The target was a RimI-like enzyme from Paracoccaceae, a relative of the acetylase for ribosomal protein S18, and the sequence may cover just one domain. Its site combined a largely hydrophobic surface of helices with a more polar pocket lined partly by strands.

Target sequence: MNVVLRHGLEPAQRRQAARLYWRAFGGKLGRVIGPEPKALAYIERVIDPRHVIAVSDANGRVLGVIGFRTREGAFVAGTRADLVAVYGRFGAFWRRLALGTLAQDLPEGMVSIDGLAVAERARGLGLGAALMRALCEEAARQGYTGVRLDVVGENLRARALYDRLGFTVTSRVDRWLTAAIFGYRTVLAMERRW

The starting design was an 83-residue minibinder: SRSSLILYIFEAIFIIFIVENDDDDEDNDEKKRRVASLLVSLYRRFSRRHSRRLAELFRETVIDLYRAFVFMLDDKHPPFFIQ

Co-folded model of the target and the binder:
């Protein structure tokens, strides 16, 4: 299979990336940004192509994305106005509060991985690792000193991948309210510095 | 009891809702202080009526809600999503 890895998204790929992101994270985010039609509308509305690396087939179909966050922005990051537009004023209020429980500072010089998703039909081809390597290489070129992520402690497969790619655990986060809202219990912070 | 904890959590959320949507000329620092004061008062009422264990849980919840409120006052910061 011939694949193209590039920074950003073409306008025609925006909806595909939104669907891919939702399929990967809808189980975690569904309580807050669901139901599915509104979630897809919200994600497509707020995607920032400046904060994503995508892998596509020869026809431009998106096979995988790695979304990231810097101090300048993030892949899926909306404002109050974006949430009001999709969910109304009341719906936006409680969703902003819920999403706010996930907030944390990003240390200077770091890039955070906010979403790695590979299409089911493209799994087993090493695309996740390729996207991770591409992000680390680009972060290094841009003068960043490291990449970080948060992963559910029970996700042993993802942790093994990150370990192989040079990420190490730096802390454990146990917040009952966030866990109740999003359905997690234990979260591990991992990072790779250079 | 659990029912009481849930009611107090909704009251905390309501306090945040009222202050966040207040059309007064309060700046963000004033809003933060007002919410903090009201949430401390709410925690103290809860603590007087409930066990230490339940009061600790509510305190943790109030702290998390307050942090989320501070985040909400920033019009433009990205959400974090866990892998």
């Amino acid at each position: 299979m011939n694949v193209v890895l590039r920074h950003g998204l073409e306008p025609a790929q925006r909806r595909q990336a939104a669907r891919l992101y939702w399929r990967a994270f809808g189980g975690k985010l569904g309580r807050v940004i669901g139901p599915e039609p509104k979630a897809l509308a919200y994600i497509e509305r707020v995607i920032d192509p400046r904060h994503v690396i995508a892998v596509s087939d020869a026809n431009g179909r998106v096979l995988g994305v790695i979304g990231f966050r810097t101090r300048e922005g993030a892949f899926v990051a909306g404002t109050r106005a974006d949430l009001v537009a999709v969910y109304g004023r009341f719906g936006a209020f409680w969703r902003r509060l819920a999403l706010g429980t996930l907030a944390q500072d990003l240390p200077e010089g770091m890039v955070s991985i906010d979403g790695l998703a590979v299409a089911e039909r493209a799994r087993g081809l090493g695309l996740g690792a390729a996207l991770m390597r591409a992000l680390c290489e680009e972060a290094a070129r841009q003068g960043y000193t490291g990449v970080r992520l948060d992963v559910v402690g029970e996700n042993l497969r993802a942790r093994a991948l990150y370990d192989r790619l040079g990420f190490t655990v730096t802390s454990r986060v146990d917040r009952w309210l966030t866990a109740a809202i999003f359905g997690y219990r234990t979260v591990l912070a991992m990072e790779r510095r250079w | 009891s659990r029912s009481s904890l849930i009611l107090y959590i909704f009251e905390a959320i309501f306090i945040i809702f009222i202050v966040e949507n207040d059309d007064d000329d309060e700046d963000n620092d004033e809003k933060k202080r007002r919410v903090a004061s009201l949430l401390v008062s709410l925690y103290r009422r809860f603590s007087r009526r409930h066990s230490r264990r339940l009061a600790e849980l509510f305190r943790e919840t109030v702290i998390d809600l307050y942090r989320a409120f501070v985040f909400m006052l920033d019009d433009k910061h990205p959400p974090f999503f866990i892998q």

Its first and third helices lay across target Phe93, Leu97, Trp176 and Leu177, while its C-terminal tail reached toward target Asp150 and Tyr162. All structures and binding changes here were computed by a model, and none was measured. Each design was made from the template, meaning the best design up to that point.

The first design carried N21W and F80Q, and predicted affinity increased. On the binder's first helix, Asn21 had only grazed target Phe93, whereas tryptophan lay against target Arg89 and Phe90, with a backbone hydrogen bond to Arg89. In the tail, Gln80 traded phenylalanine's contact with target Arg69 for a hydrogen bond to target Tyr21 and contact with Asp114. Either added burial or a better polar match could have been responsible. This became the template.

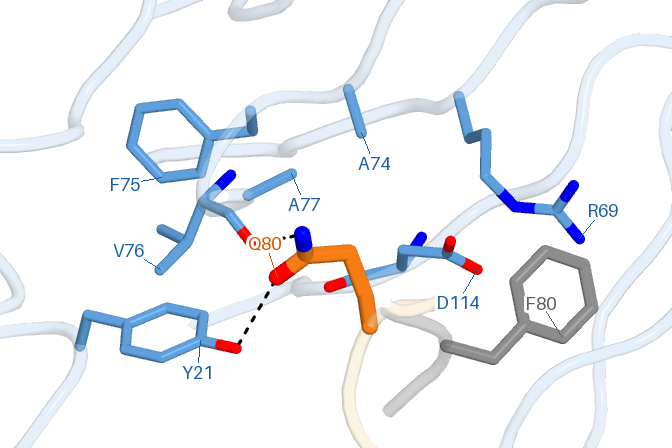
F80Q near target Tyr21, Arg69 and Asp114, with the old side chain in gray, the new one in orange and target residues in blue. Throughout, dashed lines are the polar contacts of just the one model drawn; the text goes by what most predictions agree on, which may be fewer bonds.

K76R with I82M left predicted affinity about the same. Neither lysine nor arginine at binder loop position 76 held a steady contact. In the tail, methionine kept isoleucine's contacts with target Asp150, Tyr184 and Val187 and exchanged Val151 for Val152, so one hydrophobic side chain apparently stood in for another. The template stayed.

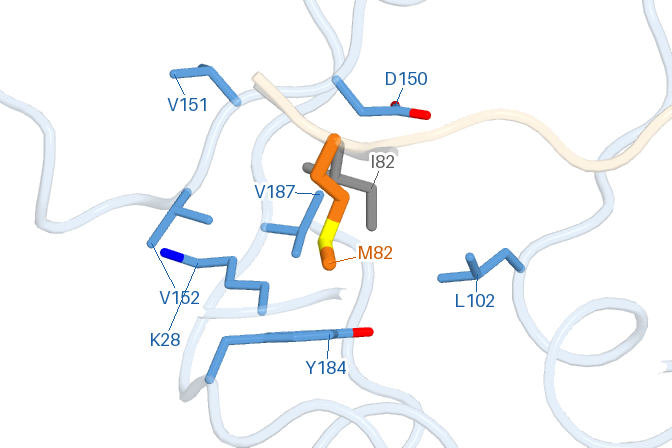
I82M beside target Asp150, Val151, Val152, Tyr184 and Val187.

Pairing L65E with I82T made the binder far less likely to bind, by the model, which could no longer place it reliably. Leu65, on the binder's third helix, had rested against target Leu97 and Leu177. Burying a charge between those leucines was probably costly, although threonine also reduced the tail's hydrophobic surface. Neither mutation was kept.

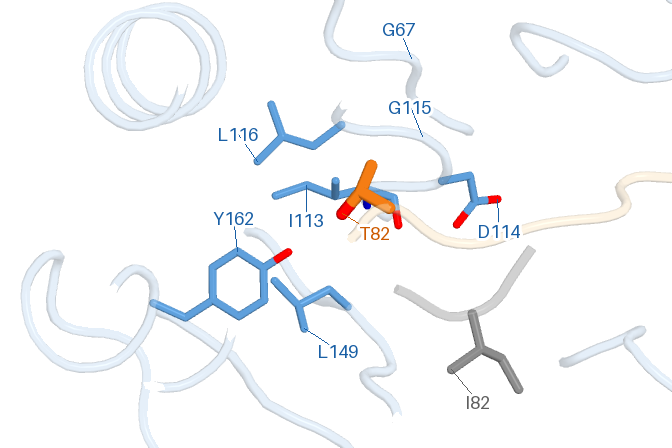
I82T, with the variant laid onto the earlier design's pose, near target Asp114, Gly115, Leu116 and Tyr162.

A68L and H77N together were predicted to be very harmful. Binder Ala68 had sat against target Gly100 and Thr101. Leucine also reached target Leu97, but binder Ile16 and Leu65 both lost that residue, suggesting that the extra bulk displaced its neighbors. In the binder's loop, Asn77 made new hydrogen bonds, including to target Tyr42 and Arg96, yet these did not rescue the design, and it was dropped.

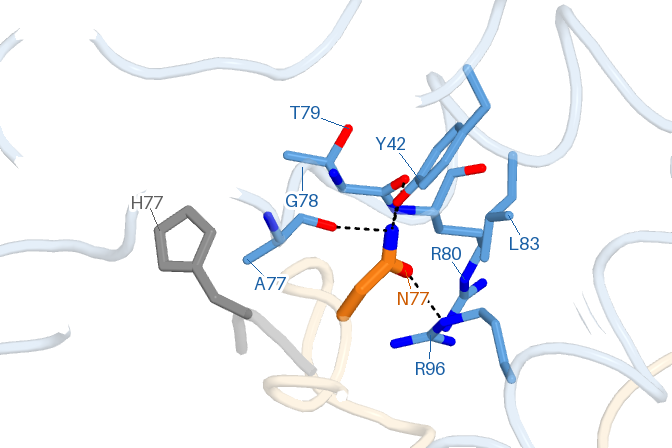
H77N among target Tyr42, Ala77, Gly78, Thr79, Arg80 and Arg96.

With F17I and F69N, predicted affinity decreased sharply, and no trustworthy arrangement of the complex emerged. The ring of binder Phe17 had met target Phe90 and Phe93, an aromatic cluster that isoleucine may have filled poorly. Binder Phe69 had only brushed target Leu97, but asparagine there could have weakened the binder's own fold. The template was unchanged.

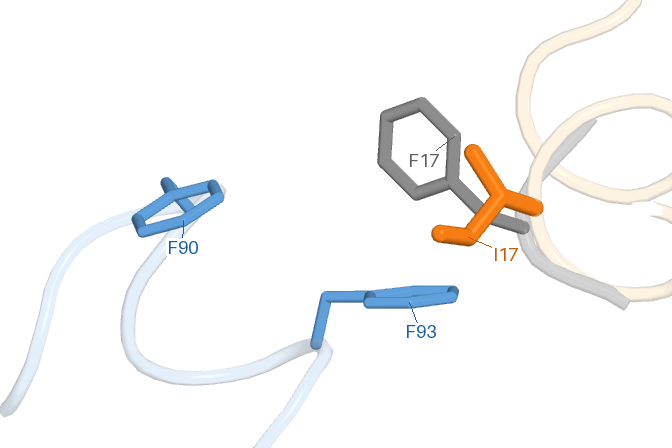
F17I next to target Phe90 and Phe93.

The next design combined E60M and T61A on the third helix and was more likely to bind, by the model. Met60 kept glutamate's contact with target Trp176 and added Asp174. Ala61 gave up threonine's hydrogen bond to Trp176 but still touched it and target Leu177. Binder Leu5 now reached Trp176 too, binder Leu57 made a backbone hydrogen bond to it, and binder Asp64 met target Arg175. The helices seemed to have settled more snugly around the tryptophan, and both mutations were carried forward.

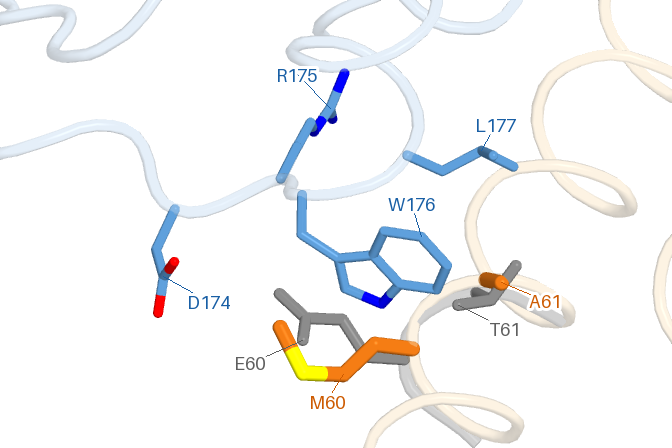
T61A and E60M beside target Asp174, Arg175, Trp176 and Leu177.

M60E, L65F and I82P were predicted to be harmless as a set, but brought no gain and were not adopted. Restoring the binder's Glu60 lost the contact with target Asp174. Phenylalanine kept leucine's partners, target Leu97 and Leu177, and proline kept most of isoleucine's, losing target Val152. Both hydrophobic patches thus stayed covered, which probably explained the even result.

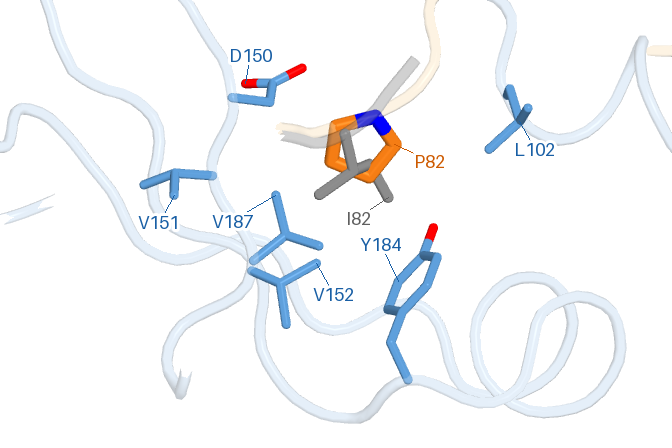
I82P near target Asp150, Val151, Tyr184 and Val187.

Introducing I16L and A68E caused a large decrease in predicted affinity, and the design, lacking a dependable binding mode, was discarded. Binder Ile16 had touched target Phe93 and Leu97, and leucine was a conservative replacement. Glutamate was the likelier problem, bringing size and charge where alanine had fitted against target Leu97, Gly100 and Thr101, though the two mutations were not separated.

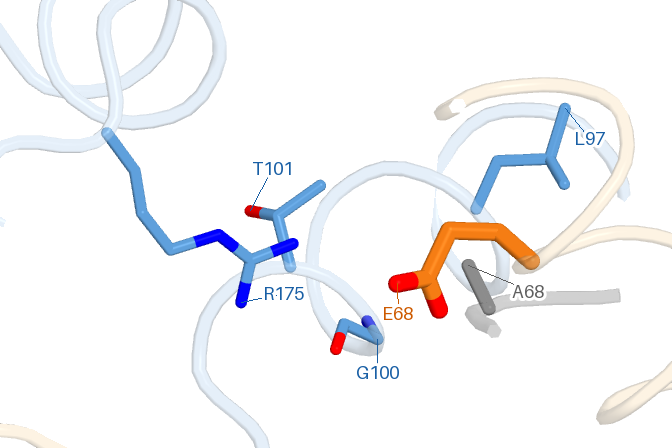
A68E with target Leu97, Gly100, Thr101 and Arg175.

R67Q plus I82V made little difference to predicted affinity. Binder Arg67 had been close to the like charge of target Arg175, and glutamine removed that pairing while making almost no contact itself. Valine preserved all of isoleucine's interactions, including a backbone hydrogen bond to target Lys28. The repulsion was perhaps minor to begin with, and the template stood.

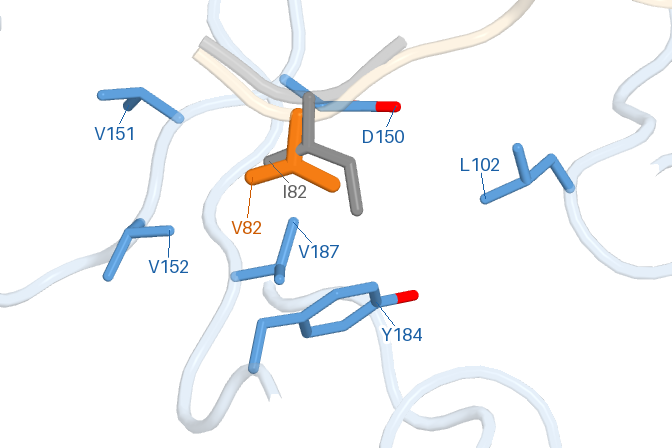
I82V against target Asp150, Val151, Val152, Tyr184 and Val187.

A design with E20K, D64W and F81M was much less likely to bind, by the model. Binder Glu20 had formed a salt bridge with target Arg96; lysine lost it and sat near target Arg80, a plausible source of repulsion. Tryptophan touched target Arg175, as aspartate had. In the tail, Met81 kept target Leu29 and Asp114 but exchanged Tyr21 and Val76 for Phe25 and Lys28. The charge reversal was the clearest suspect, and none of the three was retained.

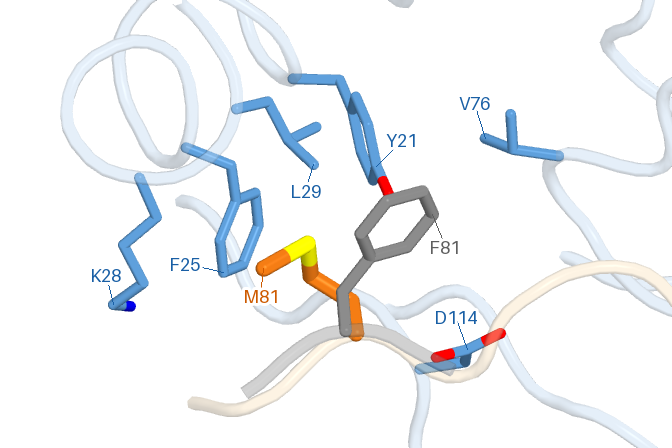
F81M among target Tyr21, Phe25, Lys28, Leu29, Val76 and Asp114.

Combining M60E with F71I was predicted to be neutral, so the template stayed. Isoleucine touched target Ala103 just as phenylalanine had, and glutamate again kept target Trp176 while losing Asp174. Two designs had now given up binder Met60 without evident cost, hinting that T61A mattered more in the earlier gain.

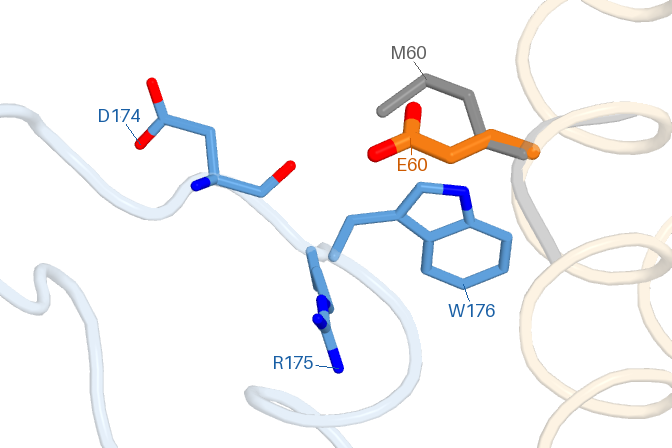
M60E beside target Asp174, Arg175 and Trp176.

L65Q, A68L and I82T together decreased predicted affinity steeply, leaving the binder without a convincing placement. Glutamine put a polar group where leucine had met target Leu97 and Leu177, while leucine added bulk opposite target Gly100 and threonine made the tail less hydrophobic. Any of these could have contributed, and all were set aside.

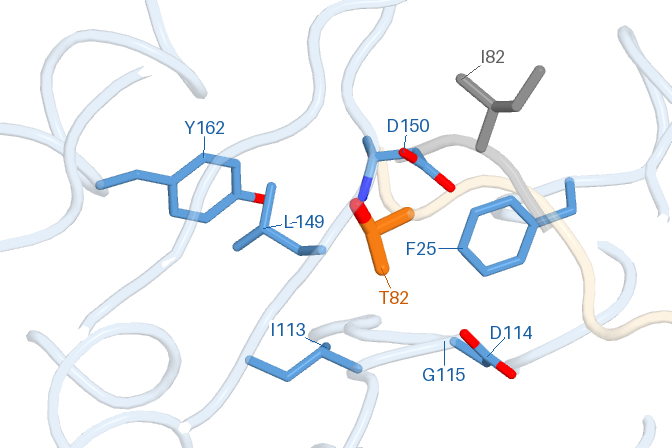
I82T near target Phe25, Asp114, Gly115, Asp150 and Tyr162.

The set D64T, A68F and D75K was predicted to be severely harmful and was rejected, with no reliable complex to inspect. In the template, binder Asp75 had made a salt bridge with target Arg96 and a hydrogen bond to the backbone of Arg80, so lysine presumably suited that basic patch poorly. A phenyl ring at binder position 68 probably crowded the target helix as well. The effect of threonine opposite target Arg175 was unclear.

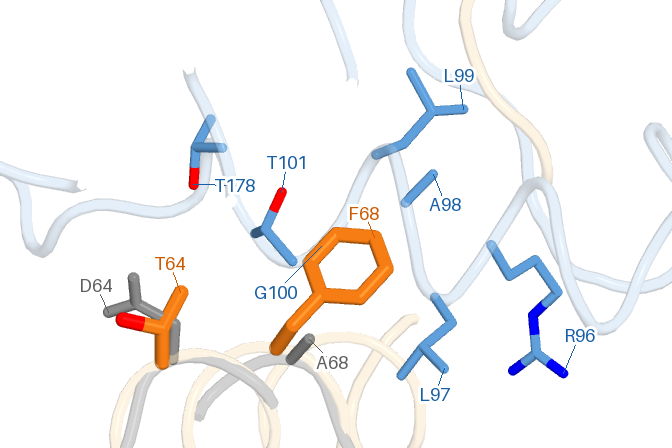
A68F and D64T, with the variant laid onto the earlier design's pose, near target Leu97, Gly100, Thr101 and Thr178.

For L65Y with I82M, the model found binding far less likely. Tyrosine kept target Leu97 and Leu177 and added Thr101, while methionine lost target Val151, Val152 and the backbone hydrogen bond to Lys28. Binder Leu5 also left target Trp176. Since L65F and I82M had each appeared in neutral designs, burying the tyrosine hydroxyl was a reasonable suspect, although methionine had been tolerated on an older template. Neither mutation was kept.

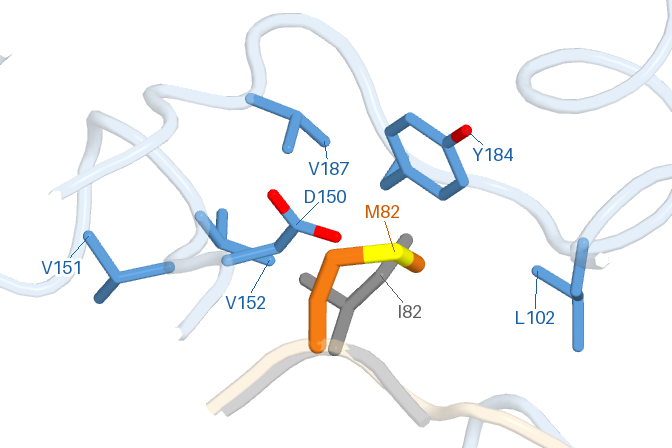
I82M with target Leu102, Asp150, Val151, Val152, Tyr184 and Val187.

Predicted affinity decreased with I13L and Q80F, and the template remained. On the binder's first helix, Leu13 scarcely reached target Leu97, which isoleucine had contacted. Binder Gln80 had touched target Arg69 and Asp114 and hydrogen-bonded to the backbone of Gln104. Phenylalanine turned instead toward target Tyr21, Leu29, Val76 and Leu99. That looked like a good hydrophobic match, but binder residues 81 to 83 each lost an interaction, suggesting a disturbed tail.

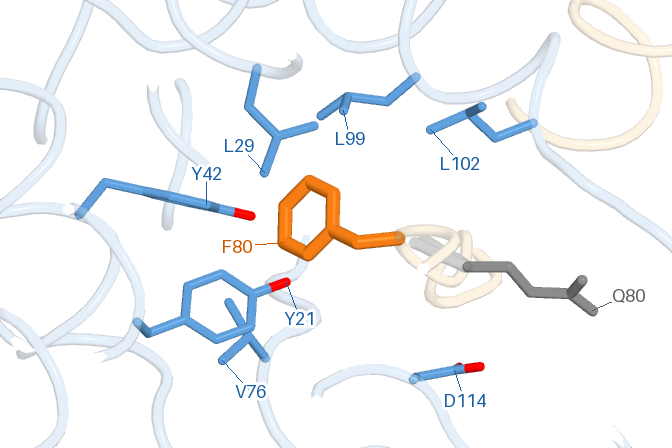
Q80F among target Tyr21, Leu29, Val76 and Leu99.

H77P, Q80S and I82P, all in the tail, were predicted to be helpful. Histidine had only skimmed target Gly78, whereas Pro77 lay against target Ala74 and Ala77 and made a backbone hydrogen bond to Arg69. Binder Ser80 hydrogen-bonded to target Asp114, and binder Pro82 kept most of isoleucine's contacts, though not target Lys28 or Val152. Binder Glu20 also gained a salt bridge with target Arg80. Prolines restrict the backbone, so they may have held the tail nearer its bound shape. This became the template.

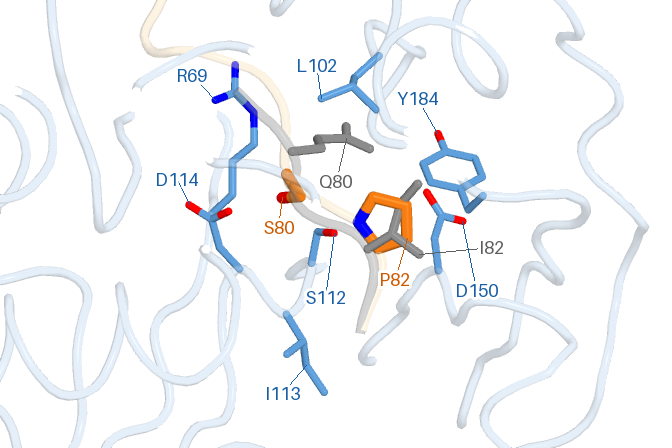
I82P and Q80S near target Arg69, Asp114, Asp150 and Tyr184.

A design bearing F17Y, L65F and F81P was about as likely to bind as the template, by the model, and did not replace it. Tyrosine held target Phe93 but lost Phe90, and phenylalanine again covered target Leu97 and Leu177. Proline retained target Phe25, Lys28, Leu29 and Leu102 while losing Phe182 and Tyr184. A new hydrogen bond from binder Ser80 to target Tyr21 may have offset the losses.

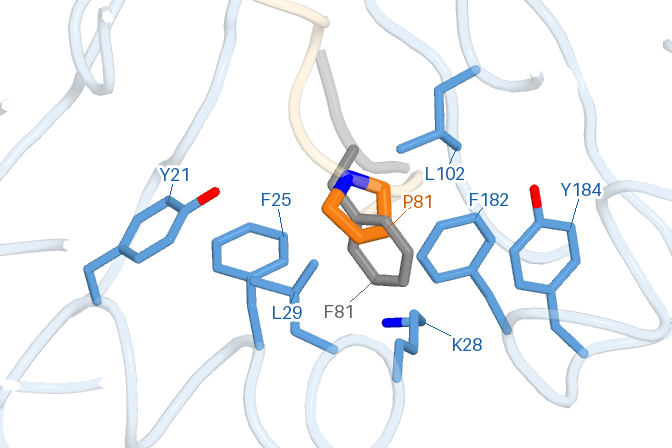
F81P with target Phe25, Lys28, Leu29, Leu102, Phe182 and Tyr184.

W21N, K76D and S80F were predicted to be harmful in combination and were not kept. Asparagine hydrogen-bonded to target Arg89 but lacked tryptophan's broad contact with Arg89 and Phe90. Binder Asp76 found no steady partner, where lysine had made only glancing contacts. Phenylalanine gave up serine's hydrogen bond to target Asp114 and lay among target Arg69, Gln104, Leu106, Ser112 and Arg148. The result mirrored the first design, again without separating binder positions 21 and 80.

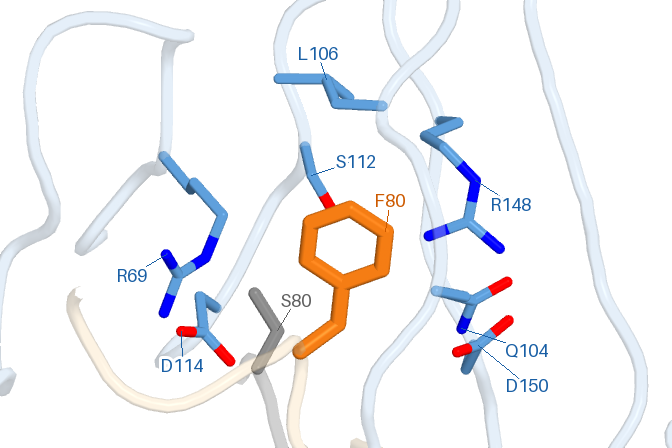
S80F near target Arg69, Gln104, Leu106, Ser112, Asp114 and Arg148.

The best design overall carried N21W, E60M, T61A, H77P, F80S (by way of glutamine) and I82P. Its interface was confidently modelled, and its predicted affinity was far above that of the start.

Final sequence: SRSSLILYIFEAIFIIFIVEWDDDDEDNDEKKRRVASLLVSLYRRFSRRHSRRLAELFRMAVIDLYRAFVFMLDDKPPPSFPQ

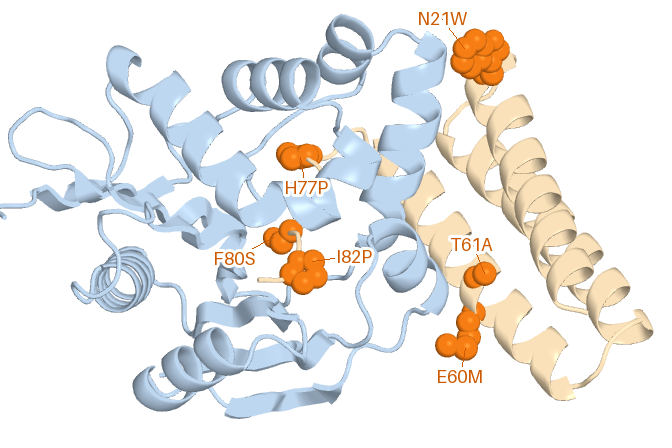
The whole final complex, with the target in pale blue, the binder in pale orange and side chains that differ from the start as orange spheres.

Because mutations always came in groups, the preferences at single positions remained inferences. On the helices, the predictions favored a continuous hydrophobic face, with binder Ile13, Ile16 and Met72 over target Phe93 and Leu97, and aromatics at binder positions 17 and 21 near target Phe90 and Phe93. They favored leucine or phenylalanine at binder position 65, and alanine at 61 and 68, where the third helix approached target Trp176 and Gly100. Acidic residues at binder positions 20 and 75 suited target Arg80 and Arg96.

In the tail, the predictions favored prolines at 77 and 82 together with a small polar residue at 80 facing target Asp114. Binder Gln83, never mutated, hydrogen-bonded to the backbone of the target's strands. Binder positions 60, 67, 71, 76 and 82 tolerated some variety, and 81 accepted proline. What the predictions argued against in the binder was bulk or charge at 68, a polar group at 65, positive charge at 20 or 75, and phenylalanine at 80.